# Mutating a minibinder against a NadR/Ttd14 AAA domain protein

The target is a NadR/Ttd14 AAA domain-containing protein from Effrenium voratum, possibly just one domain of it.

Target sequence: MLSHVHDILKQRSIQVEVVEELARGLITEMGLKQEDFTHFTPPVVQFQMTLLKRYLEKHKAVASTCCPMLSDRSTFDQLAYLDWQAAKGQVPRTVVEEAWSLLDLQELKELYEKTSFLLLMPDPTLCKNDGTRMQSSPQDLEALFQAFRRVLQRAGVSYRECSARKEEPSKVAQLFI

Starting binder: SLKDFEDQKDENIVLDRAGDNDEQADYVMLLAIAALFLRLGLTAEDFKEVMKDYEDDPDAQEILEEFIEIKNQ

Structure prediction before any mutation:
Amino acid sequence: MLSHVHDILKQRSIQVEVVEELARGLITEMGLKQEDFTHFTPPVVQFQMTLLKRYLEKHKAVASTCCPMLSDRSTFDQLAYLDWQAAKGQVPRTVVEEAWSLLDLQELKELYEKTSFLLLMPDPTLCKNDGTRMQSSPQDLEALFQAFRRVLQRAGVSYRECSARKEEPSKVAQLFI
Amino acid sequence: SLKDFEDQKDENIVLDRAGDNDEQADYVMLLAIAALFLRLGLTAEDFKEVMKDYEDDPDAQEILEEFIEIKNQ
């Protein structure tokens, strides 16, 4: 989708920077396999730390072009996954604080001055349990979403929570049981 | 809604998402693209081309209808 959008914008000479998900390329570069992602092992922690730096570098590079940006994910996604795993006792809290130490809050304020963050609310009815995903239950998905909230609040960025569905709140609330 | 996104004057949009639900991500991303196109002065035909793979999606059609309605103001 985003590569198609980028092609259309380019054809019409409209300068918008599109940042697609970077995880797939990094997985190949690090030689990681699906079995490596069954737990938050040290290689997976290193993957999250590296990906965090890559998003930060990409967003800084895009900012230097002075073009509008559309980004799928950010450095805050990786922080949220680490925070989630620390809350589960699977990753030491010192790892989460190390990740935060890579960020300069004044630099983030300047970098994201004209940026809206949209936090997508999860839909547990679409949970996939095919062995390729780390968050396979509604409880895991809710805990991860709360980690996203903590990270975005700590970062102090302007964000909104968004949902793809406009159905009744009672139906949505039942999905989080 | 698209109207809520249009009222924002931010140049950049970032989607943070818990998990890998591509269908929900696609809808929110289409909404963000529509808001950006309205701000840049692009046409409903330009947005129709972006949503070409989503022509049968009623949520995508609702975004297009809202886009056209805003353009006619």
């Amino acid at each position: 989708m985003l590569s198609h959008v980028h092609d259309i914008l380019k054809q019409r000479s409209i300068q918008v920077e599109v940042v697609e998900e970077l995880a797939r390329g990094l997985i190949t570069e690090m030689g990681l396999k699906q079995e490596d992602f069954t737990h938050f092992t040290p290689p997976v922690v290193q993957f999250q730390m590296t990906l965090l730096k890559r998003y930060l570098e990409k967003h800084k590079a895009v900012a230097s072009t002075c073009c509008p940006m559309l980004s799928d994910r950010s450095t805050f996604d990786q922080l949220a996954y680490l925070d989630w795993q620390a809350a589960k006792g699977q990753v030491p809290r010192t790892v989460v604080e190390e990740a935060w130490s890579l960020l300069d809050l004044q630099e983030l304020k300047e970098l994201y001055e004209k940026t809206s963050f949209l936090l997508l609310m999860p839909d547990p009815t679409l949970c996939k349990n095919d062995g390729t995903r780390m968050q396979s239950s509604p409880q895991d998905l809710e805990a991860l979403f709360q980690a996203f909230r903590r990270v975005l609040q700590r970062a102090g960025v302007s964000y909104r929570e968004c949902s793809a569905r406009k159905e009744e709140p009672s139906k949505v609330a039942q999905l989080f049981i | 809604s698209l109207k809520d996104f249009e009222d924002q004057k931010d140049e950049n949009i970032v989607l943070d998402r818990a998990g890998d639900n591509d269908e929900q991500a696609d809808y929110v991303m289409l909404l963000a693209i529509a808001a950006l196109f309205l701000r840049l002065g692009l046409t409903a035909e330009d947005f129709k081309e972006v949503m070409k793979d989503y022509e049968d999606d009623p949520d995508a059609q609702e975004i297009l209808e809202e886009f056209i309605e805003i353009k006619n103001q």

The 73-residue binder lays a strand, Asn12 to Asp16, between two target strands, hydrogen-bonding to the backbone of Met69 and Ser71 on one side and Ser116 and Leu118 on the other. Its second and third helices rest against the target's N-terminal helix.

All structures here are predictions, and every verdict on binding is computed from their interfaces rather than measured. Each mutant is compared with the parent, the best design so far.

## 1. Positions 4 and 8

Problem: Binder Asp4 and Gln8 graze target Arg160, and Gln8 also target Ser116. What does p.Asp4Thr + p.Gln8Leu do?

Solution: The mutant ranks better and becomes the parent. Thr4 has no stable contact and Leu8 only brushes target Ser116, so neither clearly explains the gain.

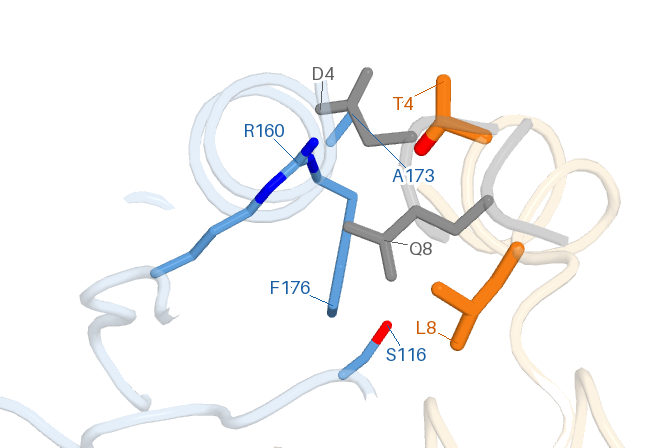
Gln8Leu and Asp4Thr near target Ser116 and Arg160, with old side chains gray, new ones orange and target residues blue. Throughout, dashed lines are the polar contacts of just the one model drawn; the text follows the consensus of the predictions, so the two can differ.

## 2. Positions 11 and 17

Problem: Binder Glu11 forms a salt bridge with target Lys114, and Arg17 with target Glu21 and Asp72. How does p.Glu11His + p.Arg17Pro fare?

Solution: It is predicted to weaken binding. His11 meets target Pro68 and Met69, and Pro17 target Leu144, Phe145 and Phe148. The added packing probably cannot repay the lost salt bridges, and proline has no backbone NH to donate.

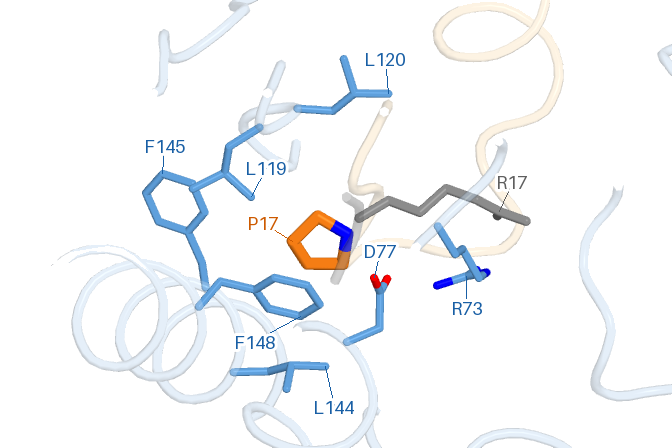
Arg17Pro with target Arg73, Asp77, Leu144 and Phe148.

## 3. Positions 13 and 16

Problem: In the binder's strand, Ile13 contacts target Leu70 and Leu118, while Asp16 sits near the like-charged target Asp77. What follows from p.Ile13Tyr + p.Asp16Lys?

Solution: The mutant ranks worse. Lys16 pairs with target Asp77, but Tyr13 trades both leucines for target Ser116. Losing that hydrophobic fit may outweigh the new charge pair.

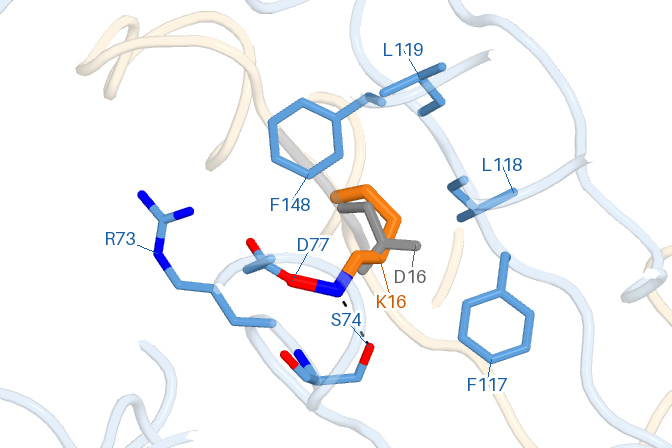
Asp16Lys with target Ser74, Asp77 and Phe148.

## 4. Positions 10 and 36

Problem: Binder Asp10 hydrogen-bonds to target Ser116, and Leu36 leans on target Val16. Where does p.Asp10Tyr + p.Leu36Val rank?

Solution: About level with the parent, which stays. Tyr10 bonds to target Ser158 instead, perhaps an even exchange, while Val36 just skims target Val16.

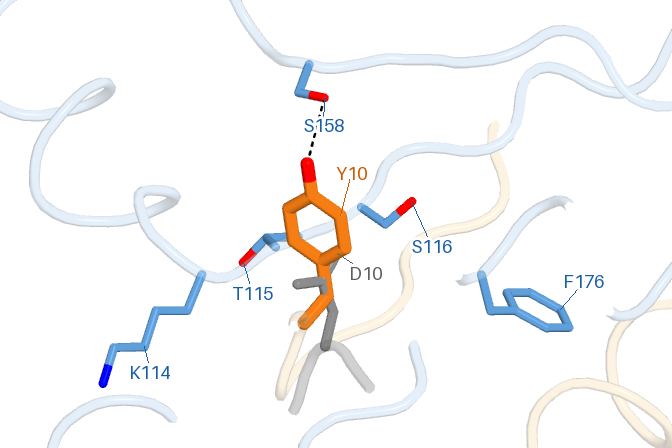
Asp10Tyr with target Thr115, Ser116 and Ser158.

## 5. Positions 5 and 12

Problem: Binder Phe5 has no lasting contact in this parent, while Asn12 hydrogen-bonds to target Met69 and Thr115. What about p.Phe5Val + p.Asn12Leu?

Solution: The pair is predicted to diminish binding. Val5 reaches target Ile14 and Pro68. Leu12 still fits against target Met69 and Thr115, but its side chain cannot hydrogen-bond, a plausible cost at the strand's entrance.

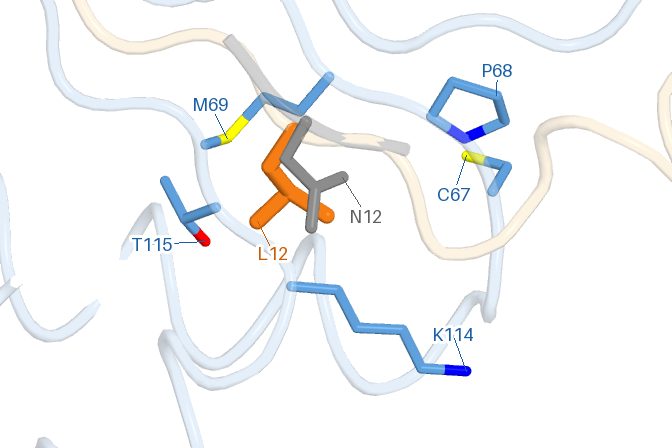
Asn12Leu with target Met69, Lys114 and Thr115.

## 6. Positions 23 and 29

Problem: Binder Glu23 grazes target Lys128, and Met29 rests on target Leu2 and Leu70. What is the effect of p.Glu23Met + p.Met29Gly?

Solution: It ranks worse. Met23 finds no regular partner and Gly29 scarcely reaches target Met1. Glycine removes hydrophobic packing and may also loosen the helix.

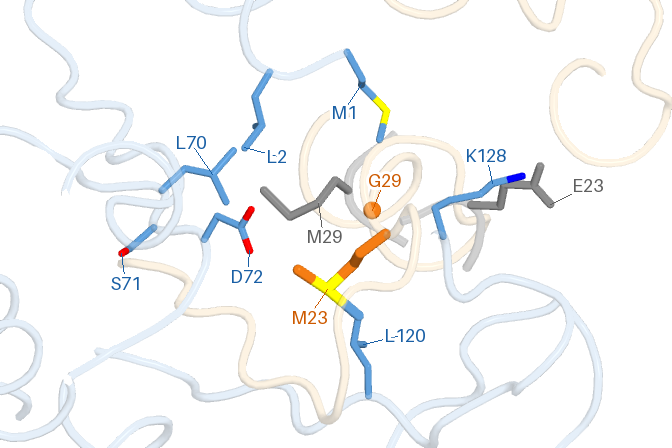
Met29Gly and Glu23Met with target Leu2, Leu70 and Lys128.

## 7. Positions 26 and 50

Problem: Binder Asp26 touches target Met1, and Val50 touches target Val5 and Ile8. Does p.Asp26Trp + p.Val50Lys change anything?

Solution: Predicted binding is essentially unchanged, and the parent is kept. Trp26 has no settled contact, Lys50 approaches the like-charged target Arg12, and binder Asp46 loses its salt bridge to that arginine. The contacts do not explain why this is tolerated.

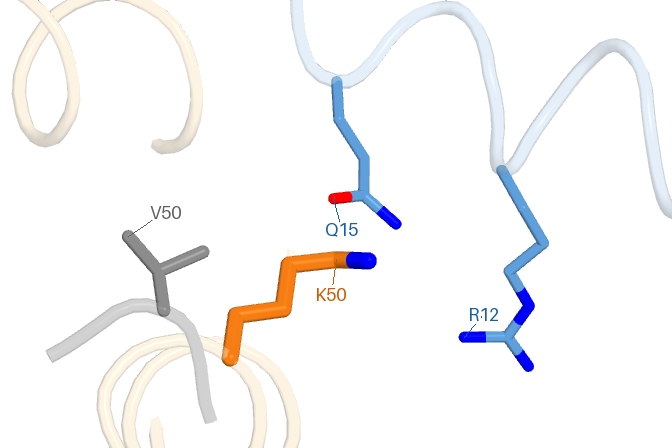
Val50Lys near target Arg12 and Gln15, with the old binder laid onto the new pose.

## 8. Positions 27 and 37

Problem: Binder Tyr27 lies against target Ala164, and Phe37 against target Ile8. How does p.Tyr27Ala + p.Phe37Tyr compare?

Solution: It is predicted to weaken binding. Ala27 only brushes target Met1, and Tyr37 shifts to target Leu9. Either the missing ring or a hydroxyl among nonpolar residues could be responsible.

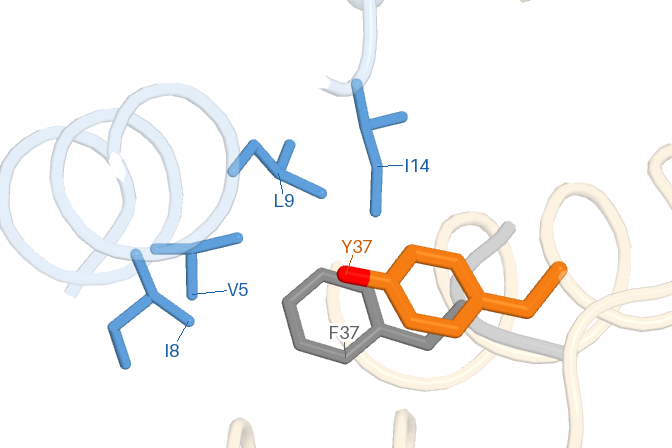
Phe37Tyr with target Val5, Ile8, Leu9 and Ile14.

## 9. Position 14

Problem: Val14, midway along the binder's strand, contacts target Ser71, Thr115 and Phe117. What does p.Val14Ile do?

Solution: It is predicted to strengthen binding and is carried forward. Ile14 keeps the backbone pairing and now reaches target His59, Met69 and Tyr112. The extra methyl group likely fills the pocket better, while the branched side chain still suits a strand.

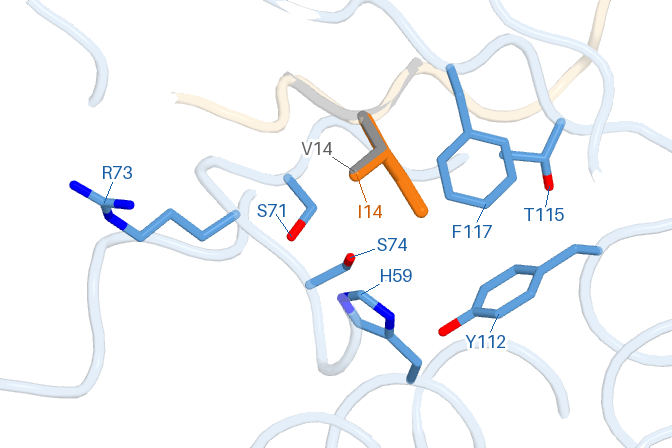
Val14Ile with target His59, Tyr112, Thr115 and Phe117.

## 10. Positions 5 and 53

Problem: Binder Phe5 now sits on target Leu118 and Cys162, and Asp53 skims target His4. What comes of p.Phe5Gln + p.Asp53Ser?

Solution: The mutant ranks worse. Gln5 relocates to target Gln15, Ser53 holds no contact, and the binder's N-terminal segment loses its links to target Arg160. A polar residue may be unable to hold that segment on the hydrophobic patch.

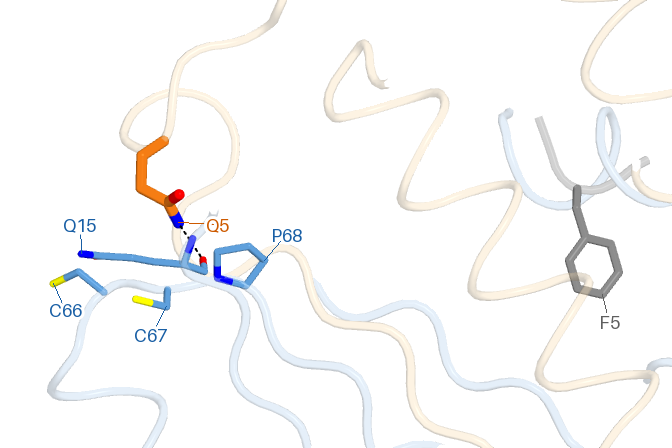
Phe5Gln near target Gln15 and Pro68, with the old binder laid onto the new pose.

## 11. Positions 36 and 43

Problem: Binder Leu36 now only grazes target Val16 and Leu70, and Thr43 grazes target Arg12. How does p.Leu36Glu + p.Thr43Ser rank?

Solution: Better, making it the new parent. Glu36 settles against target Val16 and Pro68, while Ser43 has no stable contact. Glutamate may pack with its carbon stem and leave its charge in water, though the credit cannot be divided.

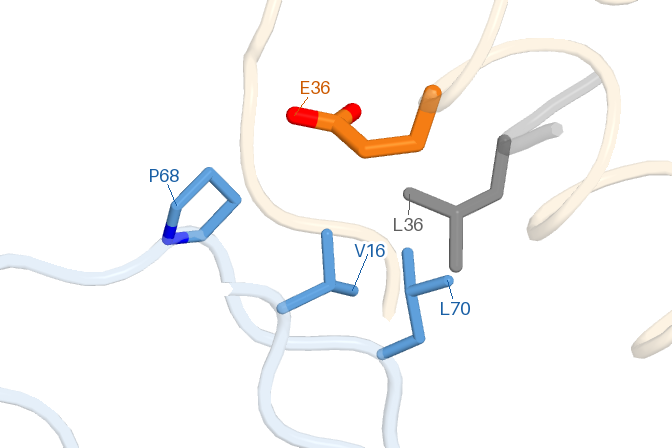
Leu36Glu with target Val16, Pro68 and Leu70.

## 12. Position 36

Problem: Binder Glu36 lies on target Val16 and Pro68. What happens when p.Glu36Lys reverses its charge?

Solution: The change is predicted to diminish binding. Lys36 holds neither contact, so lost packing is a likely cause. No salt bridge at this position explains the preference for glutamate.

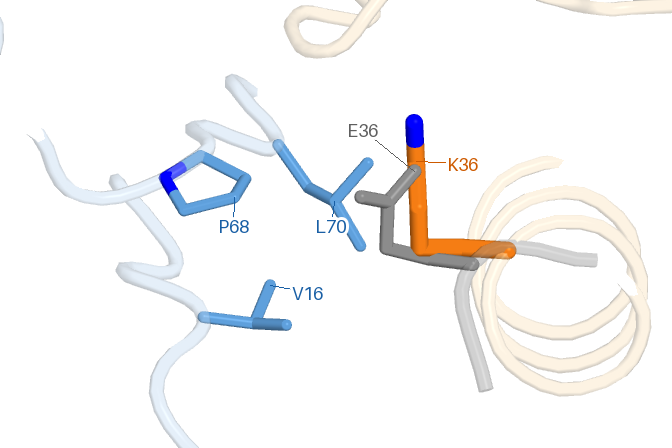
Glu36Lys with target Val16, Pro68 and Leu70.

## 13. Positions 10 and 24

Problem: Binder Asp10 bonds to target Ser116, and Gln24 touches target Ala164. What is the result of p.Asp10Asn + p.Gln24Trp?

Solution: A worse ranking. Asn10 keeps that hydrogen bond, while Trp24 moves to target Leu120 and Arg165. Nearby binder residues 26 and 27 lose contacts, so the bulky ring may displace the helix.

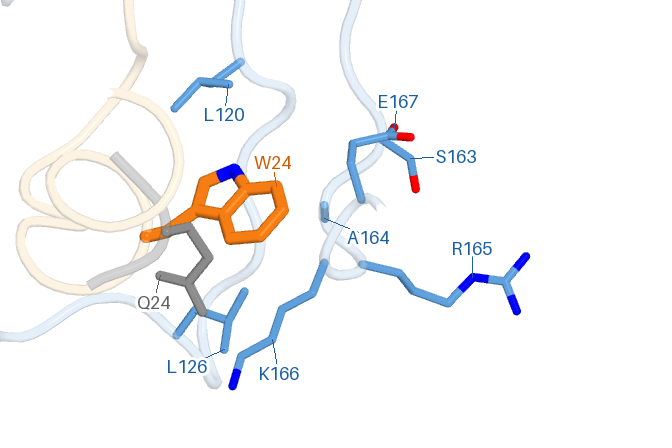
Gln24Trp with target Leu120, Ala164 and Arg165.

## 14. Positions 40 and 59

Problem: Binder Leu40 brushes target Gln15, Val16 and Pro68, and Asp59 brushes target Lys171. What does p.Leu40Gln + p.Asp59Asn bring?

Solution: The pair is predicted to boost binding, and both mutations join the parent. Gln40 hydrogen-bonds to the backbone of target Gln15, and Asn59 to that of target Val172. Amides can both donate and accept, which probably suits these backbone edges.

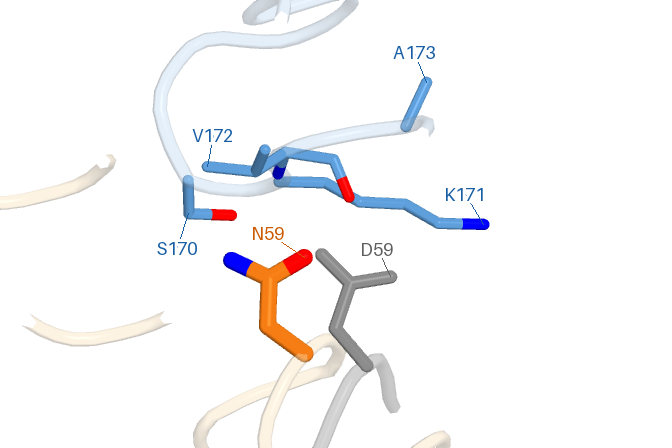
Asp59Asn with target Lys171 and Val172.

## 15. Position 22

Problem: Binder Asp22 forms a salt bridge with target Arg24 but lies near target Glu21. How does p.Asp22Tyr fare?

Solution: It ranks about the same and is not adopted. Tyr22 hydrogen-bonds to target Arg24 and touches target Met1. Losing an attraction and a repulsion together may roughly cancel.

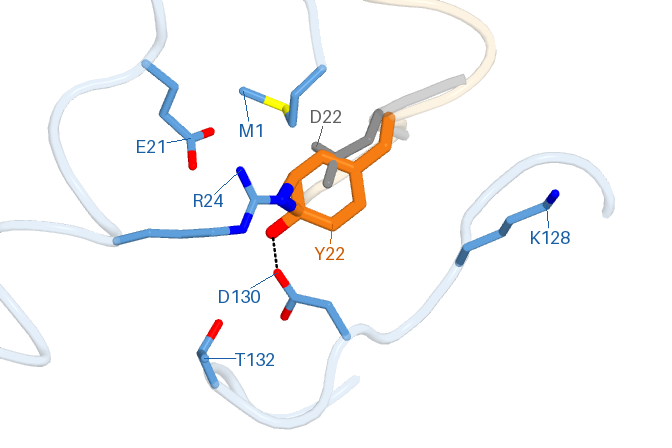
Asp22Tyr with target Met1, Glu21 and Arg24.

## 16. Positions 5 and 15

Problem: Binder Phe5 contacts target Leu118, Leu175 and Ile177, and Leu15 contacts target Leu118 and Leu120. What follows from p.Phe5Trp + p.Leu15His?

Solution: The mutant ranks far worse. Trp5 has no lasting contact, and His15 keeps the backbone pairing but bonds to target Asp72. Both leave target Leu118, suggesting that a shared hydrophobic cluster comes apart.

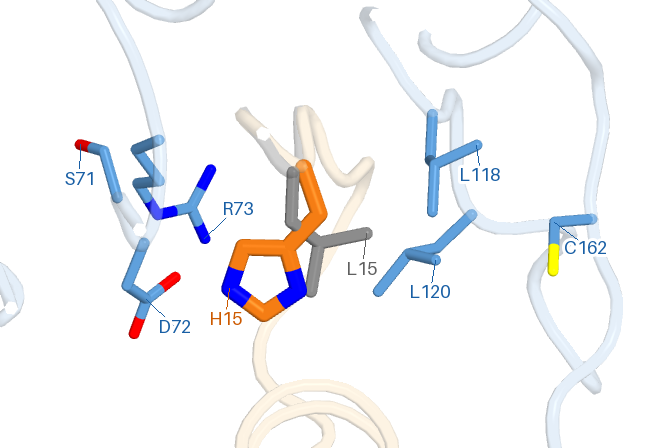
Leu15His with target Asp72, Leu118 and Leu120.

## 17. Positions 24 and 26

Problem: Binder Gln24 touches target Ala164, and Asp26 sits near the like-charged target Asp72. What does p.Gln24Arg + p.Asp26Asn do?

Solution: It is predicted to weaken binding. Arg24 adds a hydrogen bond to the backbone of target Met121, and Asn26 sheds the repulsion and touches target Met1. These apparently favorable contacts leave the decline unexplained.

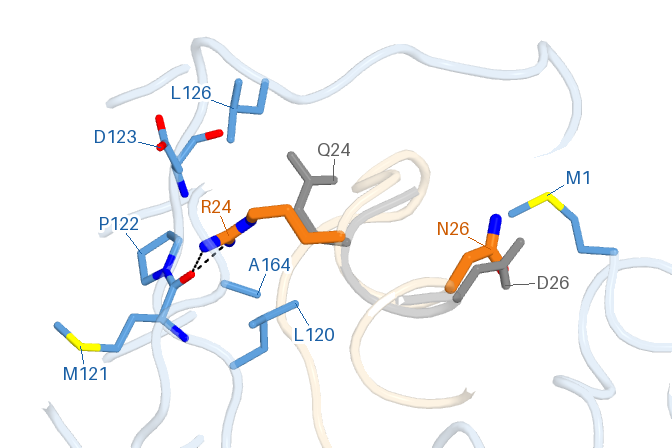
Gln24Arg and Asp26Asn with target Met1, Leu120, Met121 and Ala164.

## The resulting design

Mutant 14 is the best overall, ranking far better than the start, with a confidently predicted interface. It carries p.Asp4Thr + p.Gln8Leu + p.Val14Ile + p.Leu36Glu + p.Leu40Gln + p.Thr43Ser + p.Asp59Asn.

Final binder: SLKTFEDLKDENIILDRAGDNDEQADYVMLLAIAAEFLRQGLSAEDFKEVMKDYEDDPNAQEILEEFIEIKNQ

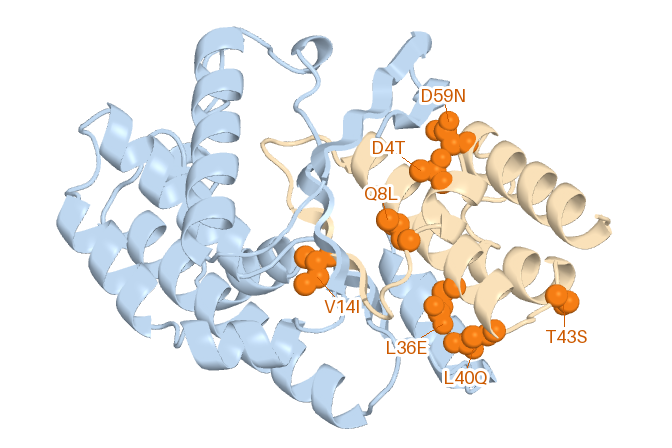
The whole final complex, target pale blue and binder pale orange, with side chains that differ from the start as orange spheres.

## What this target wants

The predictions favor a binder strand at positions 12 to 16, paired with the target's backbone on both sides. It does best with a hydrogen-bonding Asn12, aliphatic Ile13 and Leu15 against target Leu118, and Ile14 filling the pocket by target Tyr112 and Phe117. Just beyond it, Arg17 meets target Glu21 and Asp72.

Around the strand, the models favor Phe5 and Met29 on hydrophobic patches, glutamate over lysine at 36, and amides at 40 and 59 facing target backbone. Binder position 22 accepts either aspartate or tyrosine.

They disfavor proline at 17, glycine at 29, larger residues at 24, and polar or aromatic replacements at 13 and 15. These warnings come from paired mutations and are less certain than the single-mutation comparisons at 14, 22 and 36.